Side-chain requirements of a minibinder against a Lactobacillaceae transcription regulator

The target is a transcription regulator from Lactobacillaceae, with the sequence: MKTFFFVIDNQLLKIDSGSVWNNLESELKKQLIKYDTLIINDYQQIEYNLKKKVVSDNLKDCVVVSVGNSSFFLNVLAKLRKISLSEIPVAFILINEKTTFSTKIGVSTNPLIALKQILNTVSPTLYNLGSVHNMLTSDEQIFTDELVIGFNAYVTSIVKNSKLYSLFVQYHLPLLADFCAMTEAFINQEAFSVTTRLSEKYNFFKNAFSIRVKNLSLLPEGNSSKINNLQLEVITNLNPFSYWVIFLARKLNIFANFPFISIYSQKQIHLVINSLEFSQIDNKQLINKFYDAQLKSFSYPFWIDTDSVSITEKTNSKK

The starting minibinder has the sequence: MEKPLTRRQRRLVNAVLRAAIRGASEEEIERRFQRARDAGVSESVLRYVASYVPAWREKQRRLRS

Predicted structure:
């Protein structure tokens, strides 16, 4: 029987008036579940408090469940991987958030239904994730979807932080807002140098404009440690015409070989960018980052049974 | 978070990065930090870059041995 260890982002729950955790705890007590809690007020406390708990309680037969947003979960997972030699199963409950990852694996956006998915789990499911390991500081960041560096991350930064964008969307002019954001980004984004190491070979891109590293498959395929699950995409020498060609091709689901796009599939990638560039991990902006990082695909056990909760239960929880 | 750096600000910060990577003197690195500061680069960006200078020096020391 597993013991559940809940790691809670207190700042996010205070915004929601604390009622979500109270409802979750009531359900835990109703089902007589053995659980413990760790309340986090500051992300810098995560590693210290987890390390303290691992040493004192020996998290054998435990499931670590984060309660908060996806960035909090991934931070908890990264710190847990740093301090524990064993792969302690993880789960998450998202508060007022829906991510590509949670949607793809089928985790409910309703916290109570997500808790039931976790409690009904019998065995863990392995999912593939991406790791960005900083070669200079040994820090690790985890992504579920993608790492984006350069132009496309810059466009996203403008879109999320622009009052003008919000006004254009309010007046039903989102295409004009997108065009303005892309024009600003294109004028201000400079080409940058990228060095990559792929399968013992170094590649140098003098005029990179955008980089994307995708996590291709969420489910590990059998016993294959050789599956190249990271896709590196490098866009070079981009001009306004080339960018619009790529944009339209993707909107129309046209998959073609372009001479200004280089695509590689690898299990691990060493990425060196010795300039400050805009970057984004999944949906989190990391404005003004440089990289000397080893990117790896890895599998990790998740304690969430997304098939155990009926569609009817998911809809009825809205009452 | 922070406003995007202008093209000039980015070039000045990248000059600091390149000087640190090649192992320039602390005096040269400080002069380049000051140029970036004078151009309006925020202290948070400068602290981010500065936090990696010891790591780059250690990496360069190991590669030279």
């Amino acid at each position: 029987m597993k013991t559940f260890f809940f790691v809670i982002d207190n700042q996010l729950l205070k915004i929601d008036s604390g009622s979500v955790w109270n409802n979750l705890e009531s359900e835990l007590k109703k089902q007589l579940i053995k659980y413990d809690t760790l309340i986090i007020n500051d992300y810098q406390q995560i590693e210290y408090n987890l390390k303290k708990k691992v040493v004192s309680d020996n998290l054998k037969d435990c499931v670590v469940v984060s309660v908060g947003n996806s960035s909090f979960f991934l931070n908890v997972l990264a710190k847990l991987r740093k301090i524990s030699l064993s792969e302690i199963p993880v789960a998450f409950i998202l508060i007022n958030e829906k991510t590509t990852f949670s949607t793809k694996i089928g985790v409910s956006t309703n916290p109570l239904i997500a808790l039931k998915q976790i409690l009904n789990t019998v065995s863990p499911t392995l999912y593939n994730l991406g790791s960005v390991h900083n070669m200079l500081t040994s820090d690790e960041q985890i992504f579920t979807d993608e790492l984006v560096i350069g132009f496309n991350a810059y466009v996203t930064s403008i879109v999320k932080n622009s009052k003008l964008y919000s006004l254009f969307v309010q007046y039903h002019l989102p295409l004009l807002a997108d065009f303005c954001a892309m024009t600003e980004a294109f004028i201000n984004q400079e080409a940058f140098s990228v060095t990559t190491r792929l399968s013992e070979k170094y590649n140098f891109f003098k005029n990179a404009f955008s980089i994307r590293v995708k996590n291709l498959s969420l489910l590990p395929e059998g016993n294959s440690s050789k599956i190249n699950n990271l896709q590196l995409e490098v866009i070079t020498n981009l001009n306004p015409f080339s960018y619009w060609v790529i944009f339209l091709a993707r909107k129309l689901n046209i998959f073609a070989n372009f001479p200004f796009i280089s695509i590689y599939s690898q299990k691990q990638i060493h990425l060196v960018i010795n300039s400050l560039e805009f970057s984004q991990i999944d949906n989190k902006q990391l404005i003004n980052k440089f990289y000397d990082a080893q990117l790896k695909s890895f599998s990790y056990p998740f304690w969430i049974d997304t098939d155990s909760v009926s569609i009817t239960e998911k809809t009825n929880s809205k009452k | 978070m922070e406003k995007p750096l202008t093209r000039r600000q980015r070039r000045l910060v990248n000059a600091v990065l390149r000087a640190a990577i090649r192992g320039a003197s602390e005096e040269e690195i400080e002069r380049r930090f000051q140029r970036a500061r004078d151009a309006g680069v925020s202290e948070s960006v400068l602290r981010y870059v500065a936090s990696y200078v010891p790591a780059w020096r250690e990496k360069q020391r190991r590669l030279r041995s």

Every structure and every effect on binding described here comes from computation, not from experiment.

The first variant carries Pro4Phe and Arg11Asn, and is predicted to bind about as tightly as the starting design. In the binder's N-terminal loop, Pro4 rests against the target's Tyr154 and Phe278, whereas the larger phenylalanine lies along target residues Gln285, Leu286 and Ile287 in a shifted pose. In the binder's first helix, Asn11 still touches the target's Glu190 but lacks the charge for arginine's salt bridge. The new packing may offset the lost pairing. The starting design remains the template, the best design so far and the one that receives the next swaps.

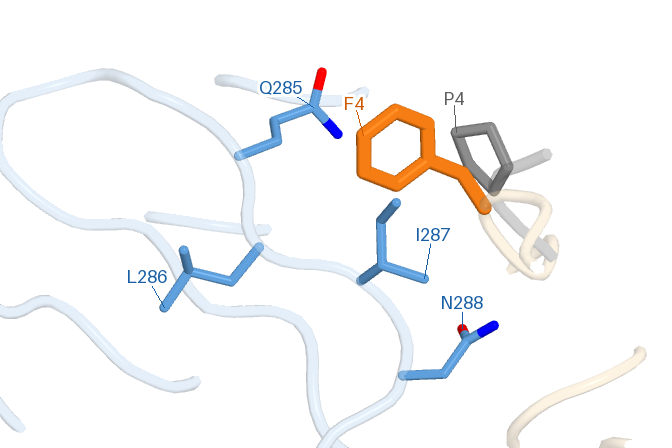
Pro4Phe beside target residues Gln285 to Asn288, with the old binder laid onto the new pose, the old side chain in gray, the new one in orange and the target's residues in blue. Here and below, any dashes link polar atoms that lie close in one sampled model; the description keeps to bonds found in a majority of the models.

With Asn14Asp and Leu17Phe, both in the first helix, the binder is predicted to bind much more tightly. Asn14 lies against the target's Ser275 and hydrogen bonds to the backbone of its Leu276, while aspartate only grazes that leucine. Leu17 touches target residues Ser275, Leu276 and Phe290; phenylalanine settles on Phe290 alone, plausibly a favorable pairing of aromatic rings. Farther away, the binder's Pro4 gains contact with the target's Ser157, and its Leu5 and Arg7 form backbone hydrogen bonds to target Tyr154 and Asn188, respectively. Better seating of this N-terminal segment may explain the gain, although neither swap can be credited alone. Both enter the template.

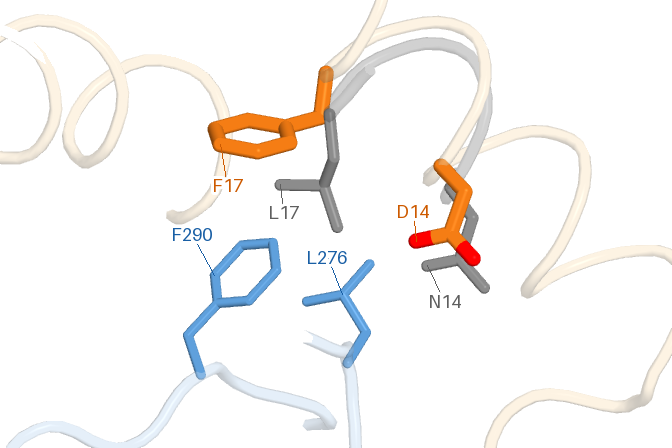
Leu17Phe and Asn14Asp with the target's Leu276 and Phe290, the old binder superimposed on the new pose.

Arg11Leu and Val13Leu give a variant predicted to bind much more weakly than the template. Of these first-helix residues, Arg11 forms a salt bridge with the target's Glu190 and Val13 sits against its Leu276. The variant cannot be placed reliably on the target, so its contacts are unknown. Losing a charge pair and crowding Leu276 are both possible causes, and neither swap is kept.

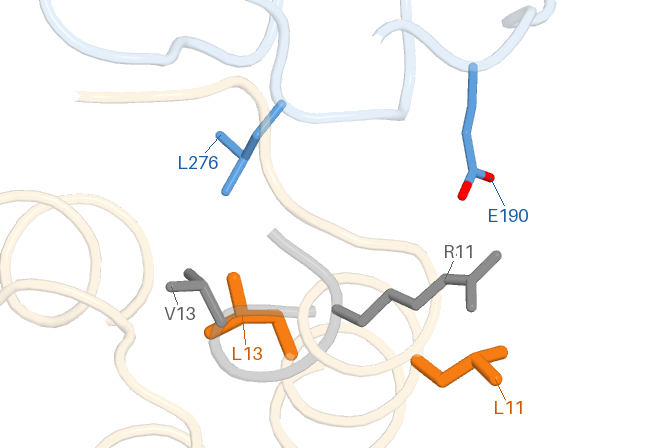
Val13Leu and Arg11Leu, shown with target residues Glu190 and Leu276.

Met1Ser and Lys3Glu, in the N-terminal loop, are predicted to make the design bind far more weakly. Met1 leans on the target's Gln285 and Lys3 brushes its Phe278 and Asn288, but neither replacement holds a consistent contact. The backbone hydrogen bonds from binder Leu5 to target Tyr154 and from binder Arg7 to target Asn188 disappear, as does Arg7's salt bridge. The tip of the chain may therefore help position the residues that follow it. The template is unchanged.

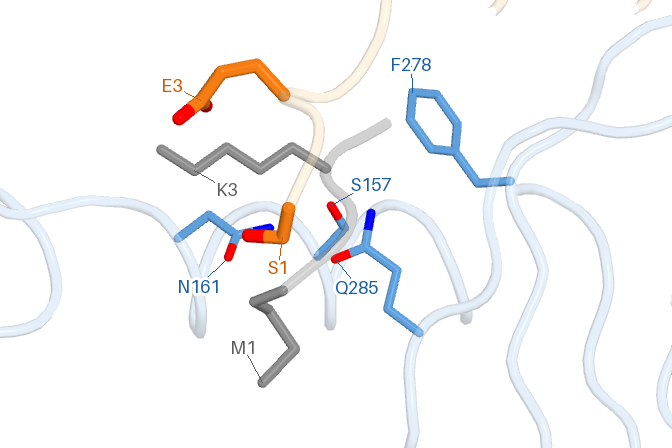
Met1Ser and Lys3Glu, with the target's Ser157, Asn161, Phe278 and Gln285.

The next variant combines Glu2Asp with the reversion Asp14Asn and is predicted to bind much more weakly. In the loop, Glu2 lies along the target's Leu286 and Ile287, whereas aspartate, one methylene shorter, scarcely reaches Ile287 and Asn288. Binder Asn14 recovers its hydrogen bond to the backbone of target Leu276, but the pose moves, and the bonds to target Tyr154 and Asn188 are lost along with the salt bridge between binder Arg10 and target Glu190. Restoring a local hydrogen bond thus need not improve the whole interface. Both swaps are dropped.

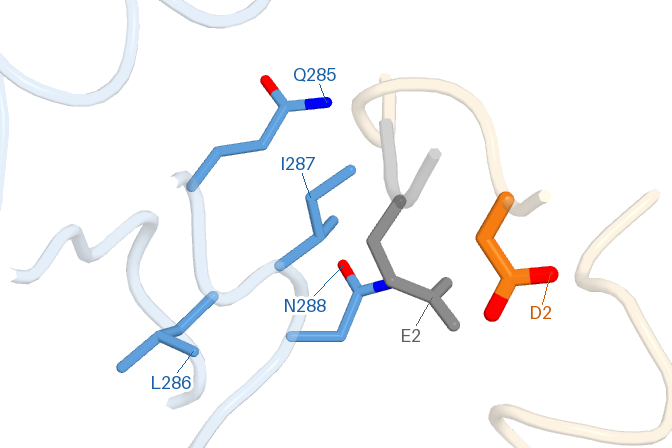
Glu2Asp alongside the target segment from Gln285 to Asn288.

Swapping in Met1Val and Phe17Tyr yields a design predicted to bind far more weakly. The binder's first residue moves from the target's Gln285 to its Asn161, and Tyr17 fails to keep phenylalanine's contact with target Phe290. The added hydroxyl may be poorly accommodated there, though its effect cannot be separated from that of the valine. New contacts by the binder's Leu5 and Tyr52 apparently do not make up for losing the hydrogen bonds to target Tyr154 and Asn188, and the template stands.

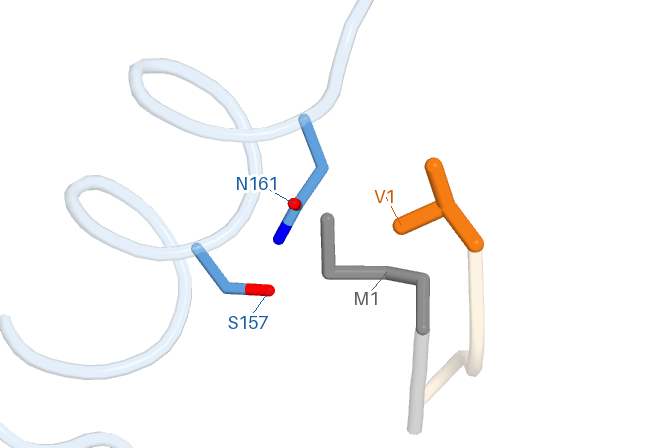
Met1Val near target residues Ser157 and Asn161, with the old binder overlaid on the new pose.

Arg10Lys with Phe17Gly is predicted to bind much more weakly. From the first helix, Arg10 bridges the target's Glu190 and Glu277 and hydrogen bonds to its Ser275 and the backbone of its Leu276. Lysine, lacking the broad guanidinium group, keeps only the Glu277 salt bridge. Glycine has no side chain to offer target Phe290 and may also loosen the helix. The pose shifts, and since either swap could be responsible, their separate costs remain unclear. Neither is carried forward.

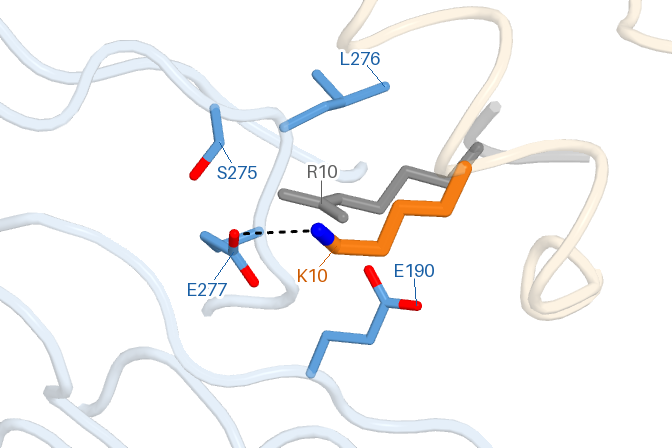
Arg10Lys among the target's Glu190, Ser275, Leu276 and Glu277.

A variant bearing Lys3Leu and Tyr48Gln is predicted to bind far more weakly. The loop residue Lys3 makes only glancing contacts, but Tyr48, in the binder's third helix, nestles among target residues Leu276, Ile287, Lys289 and Phe290 and hydrogen bonds to the Phe290 backbone. No dependable model of the new complex emerges. Loss of the ring is the likelier cause, since glutamine can hydrogen bond but cannot supply the same broad surface. The template keeps both original residues.

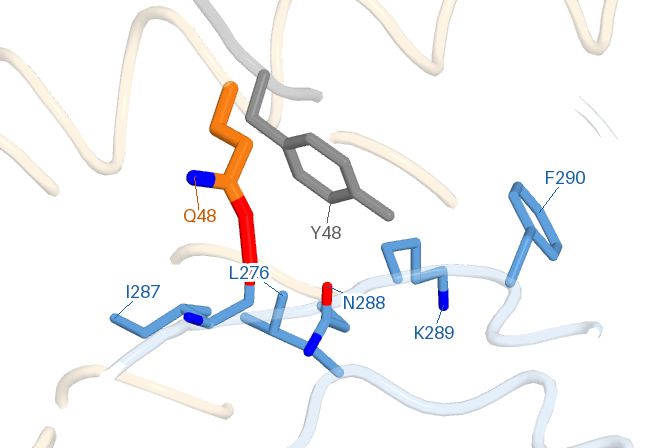
Tyr48Gln with target residues Leu276 and Ile287 to Phe290.

When Val13Ala and Lys59Arg are introduced, the design is predicted to bind more tightly. In the first helix, alanine largely withdraws from the target's Leu276, against which valine rests. In the third helix, arginine preserves lysine's salt bridge to target Asp292 and its contact with Leu136, while also reaching the target's Met135. Its longer, flatter side chain may cover this hydrophobic patch better without sacrificing charge, although the smaller residue at position 13 could also contribute. This variant becomes the template.

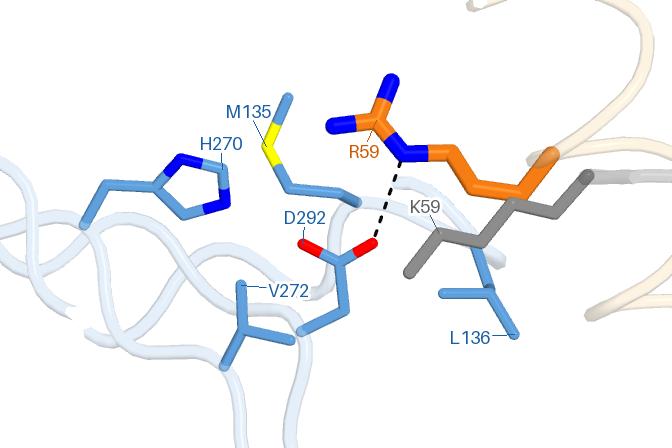
Lys59Arg with the target's Met135, Leu136, His270, Val272 and Asp292.

On this template, Arg10Lys and Tyr52Trp produce a binder predicted to bind much more weakly. Lys10 touches the target's Leu276 and pairs with its Glu277, but gives up arginine's hydrogen bonds and the salt bridge to target Glu190. In the third helix, Trp52 meets the same target residues as tyrosine, Leu136 and Phe290. The contacts point toward position 10, where positive charge alone seems insufficient, but a cost from the bulkier ring is not excluded. The swaps are discarded.

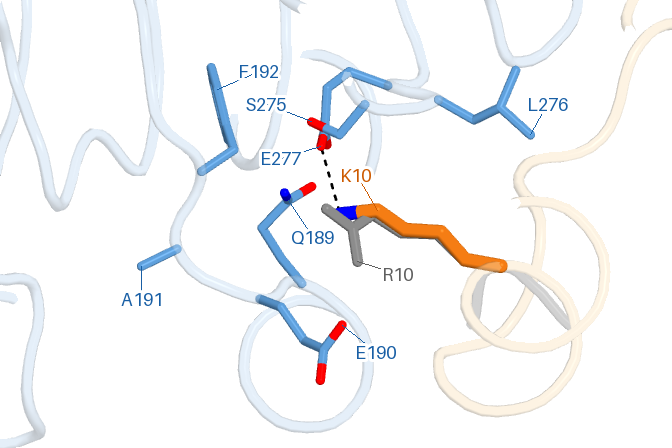
Arg10Lys with target residues Gln189 to Phe192 and Ser275 to Glu277.

The pair Arg10Trp and Tyr48Met is predicted to make the binder bind far more weakly. Its position on the target is too uncertain for new contacts to be assigned. Chemically, tryptophan cannot reproduce Arg10's salt bridges to the target's Glu190 and Glu277, and methionine has neither Tyr48's ring nor its hydroxyl for bonding to the backbone of target Phe290. Both contacting helices probably lose an anchor at once, and the template is retained.

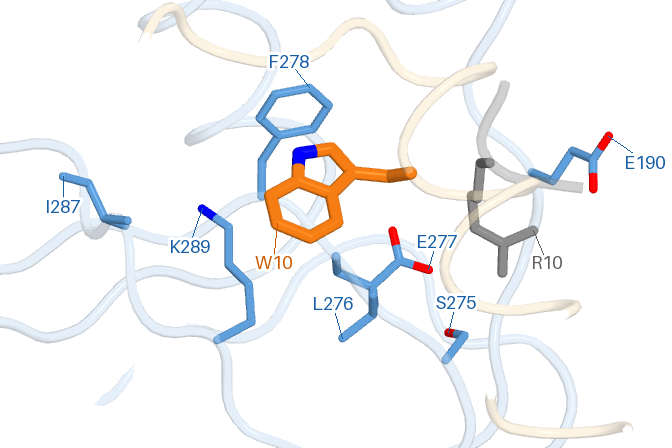
Arg10Trp with target residues including Glu190, Ser275, Leu276 and Glu277.

Tyr52Trp and Trp56Tyr exchange two aromatic residues of the third helix, and the result is predicted to bind more weakly. Trp52 keeps tyrosine's contacts with the target's Leu136 and Phe290 and adds its Asn134, while position 56 only skims target Leu136 and Asn274 with either ring. Nearby, the binder's Arg59 leaves target Met135 and lies against Asp292. This displacement may matter, but such small changes do not clearly explain the loss. The exchange is not adopted.

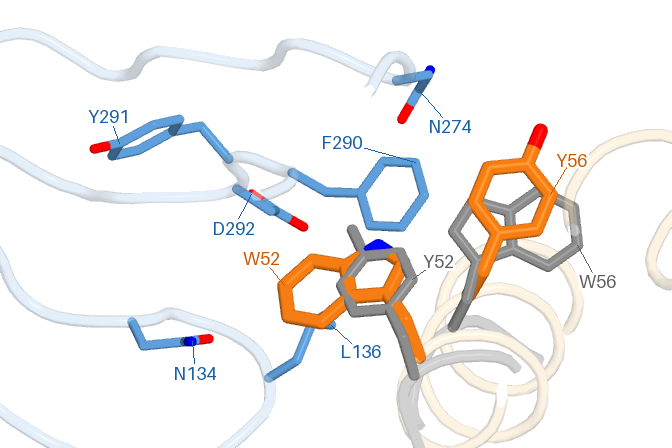
Tyr52Trp and Trp56Tyr with the target's Asn134, Leu136, Asn274 and Phe290 to Asp292.

With Pro4Ile and Tyr52Glu, the design is predicted to bind much more weakly. Pro4 fits against the target's Tyr154, Ser157 and Phe278, whereas isoleucine turns to its Gln285; the binder shifts and its Leu5 loses the hydrogen bond to target Tyr154. Glu52 still touches target Phe290 but no longer Leu136, and brings a charge to a hydrophobic surface. Because Pro4Phe also leaves the proline site, with no net penalty in the first variant, the glutamate may bear part of this cost. The template stays as it is.

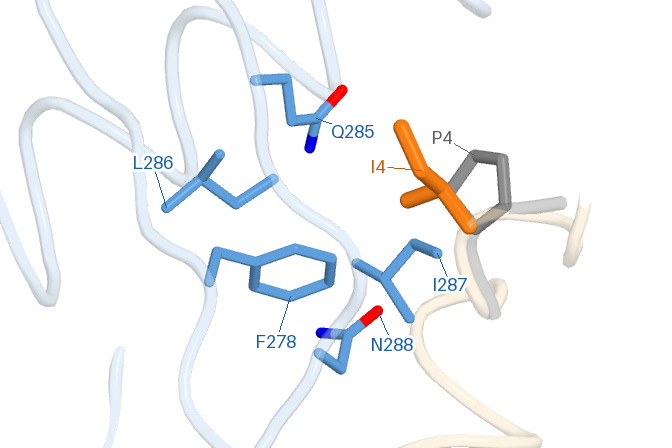
Pro4Ile with target residues Phe278 and Gln285 to Asn288, the old binder laid onto the new pose.

The variant containing Arg7Phe and Arg62Leu is predicted to bind more weakly. At the start of the first helix, Arg7 hydrogen bonds to the backbone of the target's Ile187 and Gln189 and pairs with its Glu190. Phenylalanine instead lies against target Tyr154 and Asn188 in an altered pose, which may only partly repay the lost polar bonds. In the third helix, Arg62 has marginal contact with target Met135 and Leu136, and leucine has none that persists. Neither swap is retained.

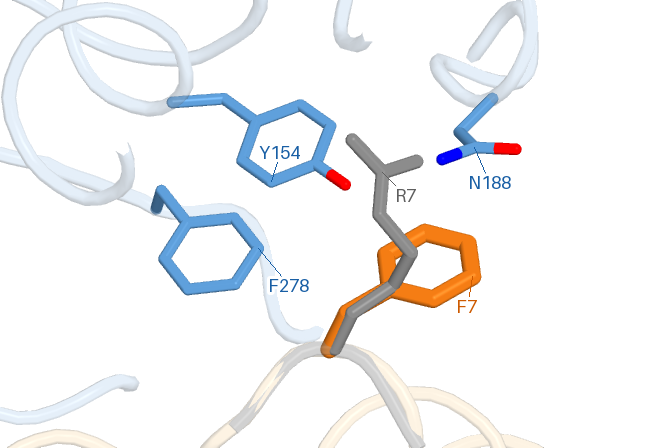
Arg7Phe with the target's Tyr154, Asn188 and Phe278, the old binder superimposed on the new pose.

Glu2Asp together with Tyr52His is predicted to bind more weakly. Glu2 spans target residues Gln285 to Ile287, but aspartate reaches only Ile287. Histidine, smaller and more polar than tyrosine, holds the target's Phe290 and loses its Leu136, and the binder's Arg59 again parts from target Met135. Both swaps appear to reduce surface coverage, and both are set aside. The loss is milder than when Glu2Asp accompanies Asp14Asn, hinting that Asp14 matters, although the templates differ.

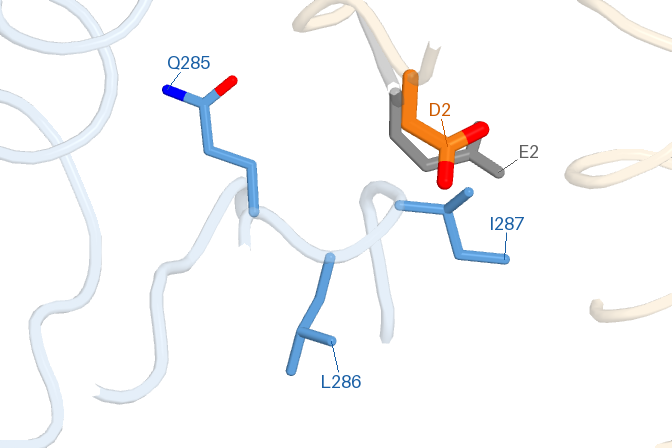
Glu2Asp beside the target's Gln285, Leu286 and Ile287.

Thr6Met and Val49Ala lead to a design predicted to bind far more weakly. Loop position 6 hardly engages the target's Tyr154 and Asn188 with either side chain. In the third helix, Val49 presses on target Leu276, while alanine merely grazes the target's Phe290. A gap beside Leu276 could be costly, and threonine may help cap the binder's first helix, but the contacts alone do not account for so large an effect. The template is kept.

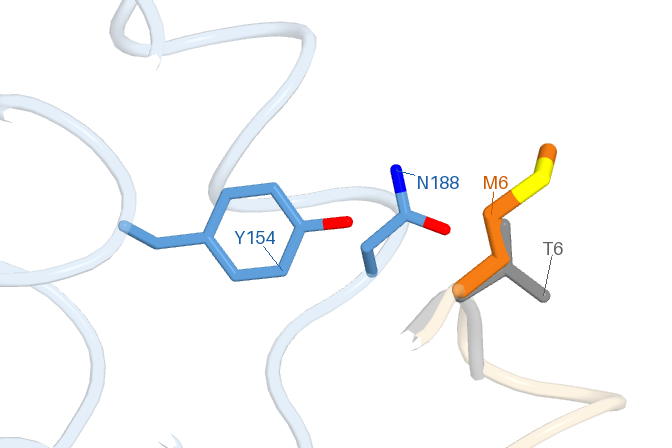
Thr6Met near target residues Tyr154 and Asn188.

Carrying Pro4Met and Phe17Glu, the binder is predicted to bind much more weakly. The swaps remove the rigid loop residue facing the target's Tyr154, Ser157 and Phe278, and the first-helix ring facing its Phe290. No trustworthy pose is available to show what replaces these contacts. A carboxylate is probably a poor partner for Phe290, consistent with the losses in the variants containing Tyr17 or Gly17, although each includes a second swap. Neither change enters the template.

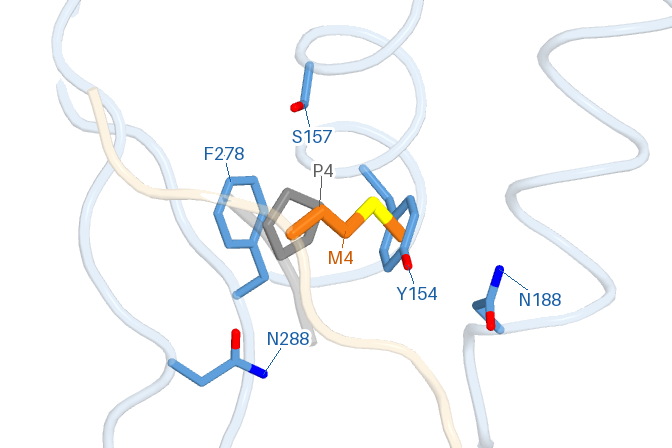
Pro4Met with the target's Tyr154, Ser157, Asn188, Phe278 and Asn288, the variant laid onto the template's pose.

The best design overall carries Val13Ala, Asn14Asp, Leu17Phe and Lys59Arg. Its interface is modelled with confidence, and it is predicted to bind much more tightly than the starting design. Its sequence is: MEKPLTRRQRRLADAVFRAAIRGASEEEIERRFQRARDAGVSESVLRYVASYVPAWRERQRRLRS

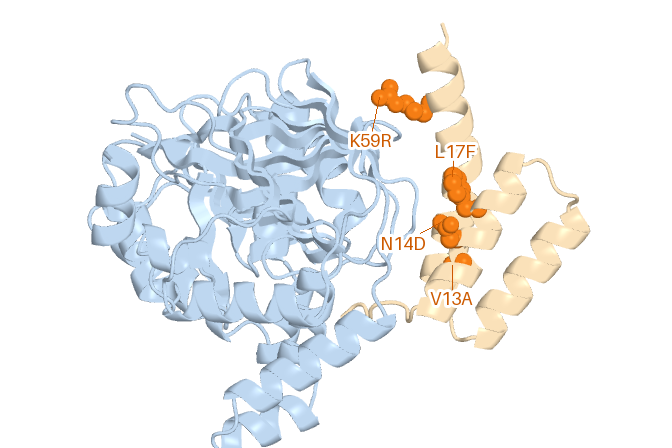
The whole final complex, with the target in pale blue, the binder in pale orange and the side chains that differ from the start as orange spheres.

Since all swaps come in pairs, preferences at single positions remain inferences. On the polar side of the site, the predictions favor arginines at binder positions 7, 10 and 11 around the target's Glu190, with Arg10 also reaching target Glu277 and both Arg7 and Arg10 bonding to the target's backbone. On the hydrophobic surface formed by target Leu136, Leu276 and Phe290, they favor phenylalanine at binder position 17, tyrosines at 48 and 52, and valine at 49. Arginine at 59 suits the target's neighboring Met135 and Asp292, while alanine at 13 and aspartate at 14 serve with little direct contact.

The predictions also favor an N-terminal loop that keeps Met1, Glu2, Lys3 and Pro4, with the backbone of binder Leu5 and Arg7 bonded to target Tyr154 and Asn188. They disfavor lysine or tryptophan at position 10, removal of the ring at 48, acidic residues in place of the rings at 17 and 52, and shorter side chains at 2 and 49. Even closely related aromatic replacements at 17 and 52 occur only in variants predicted to bind more weakly.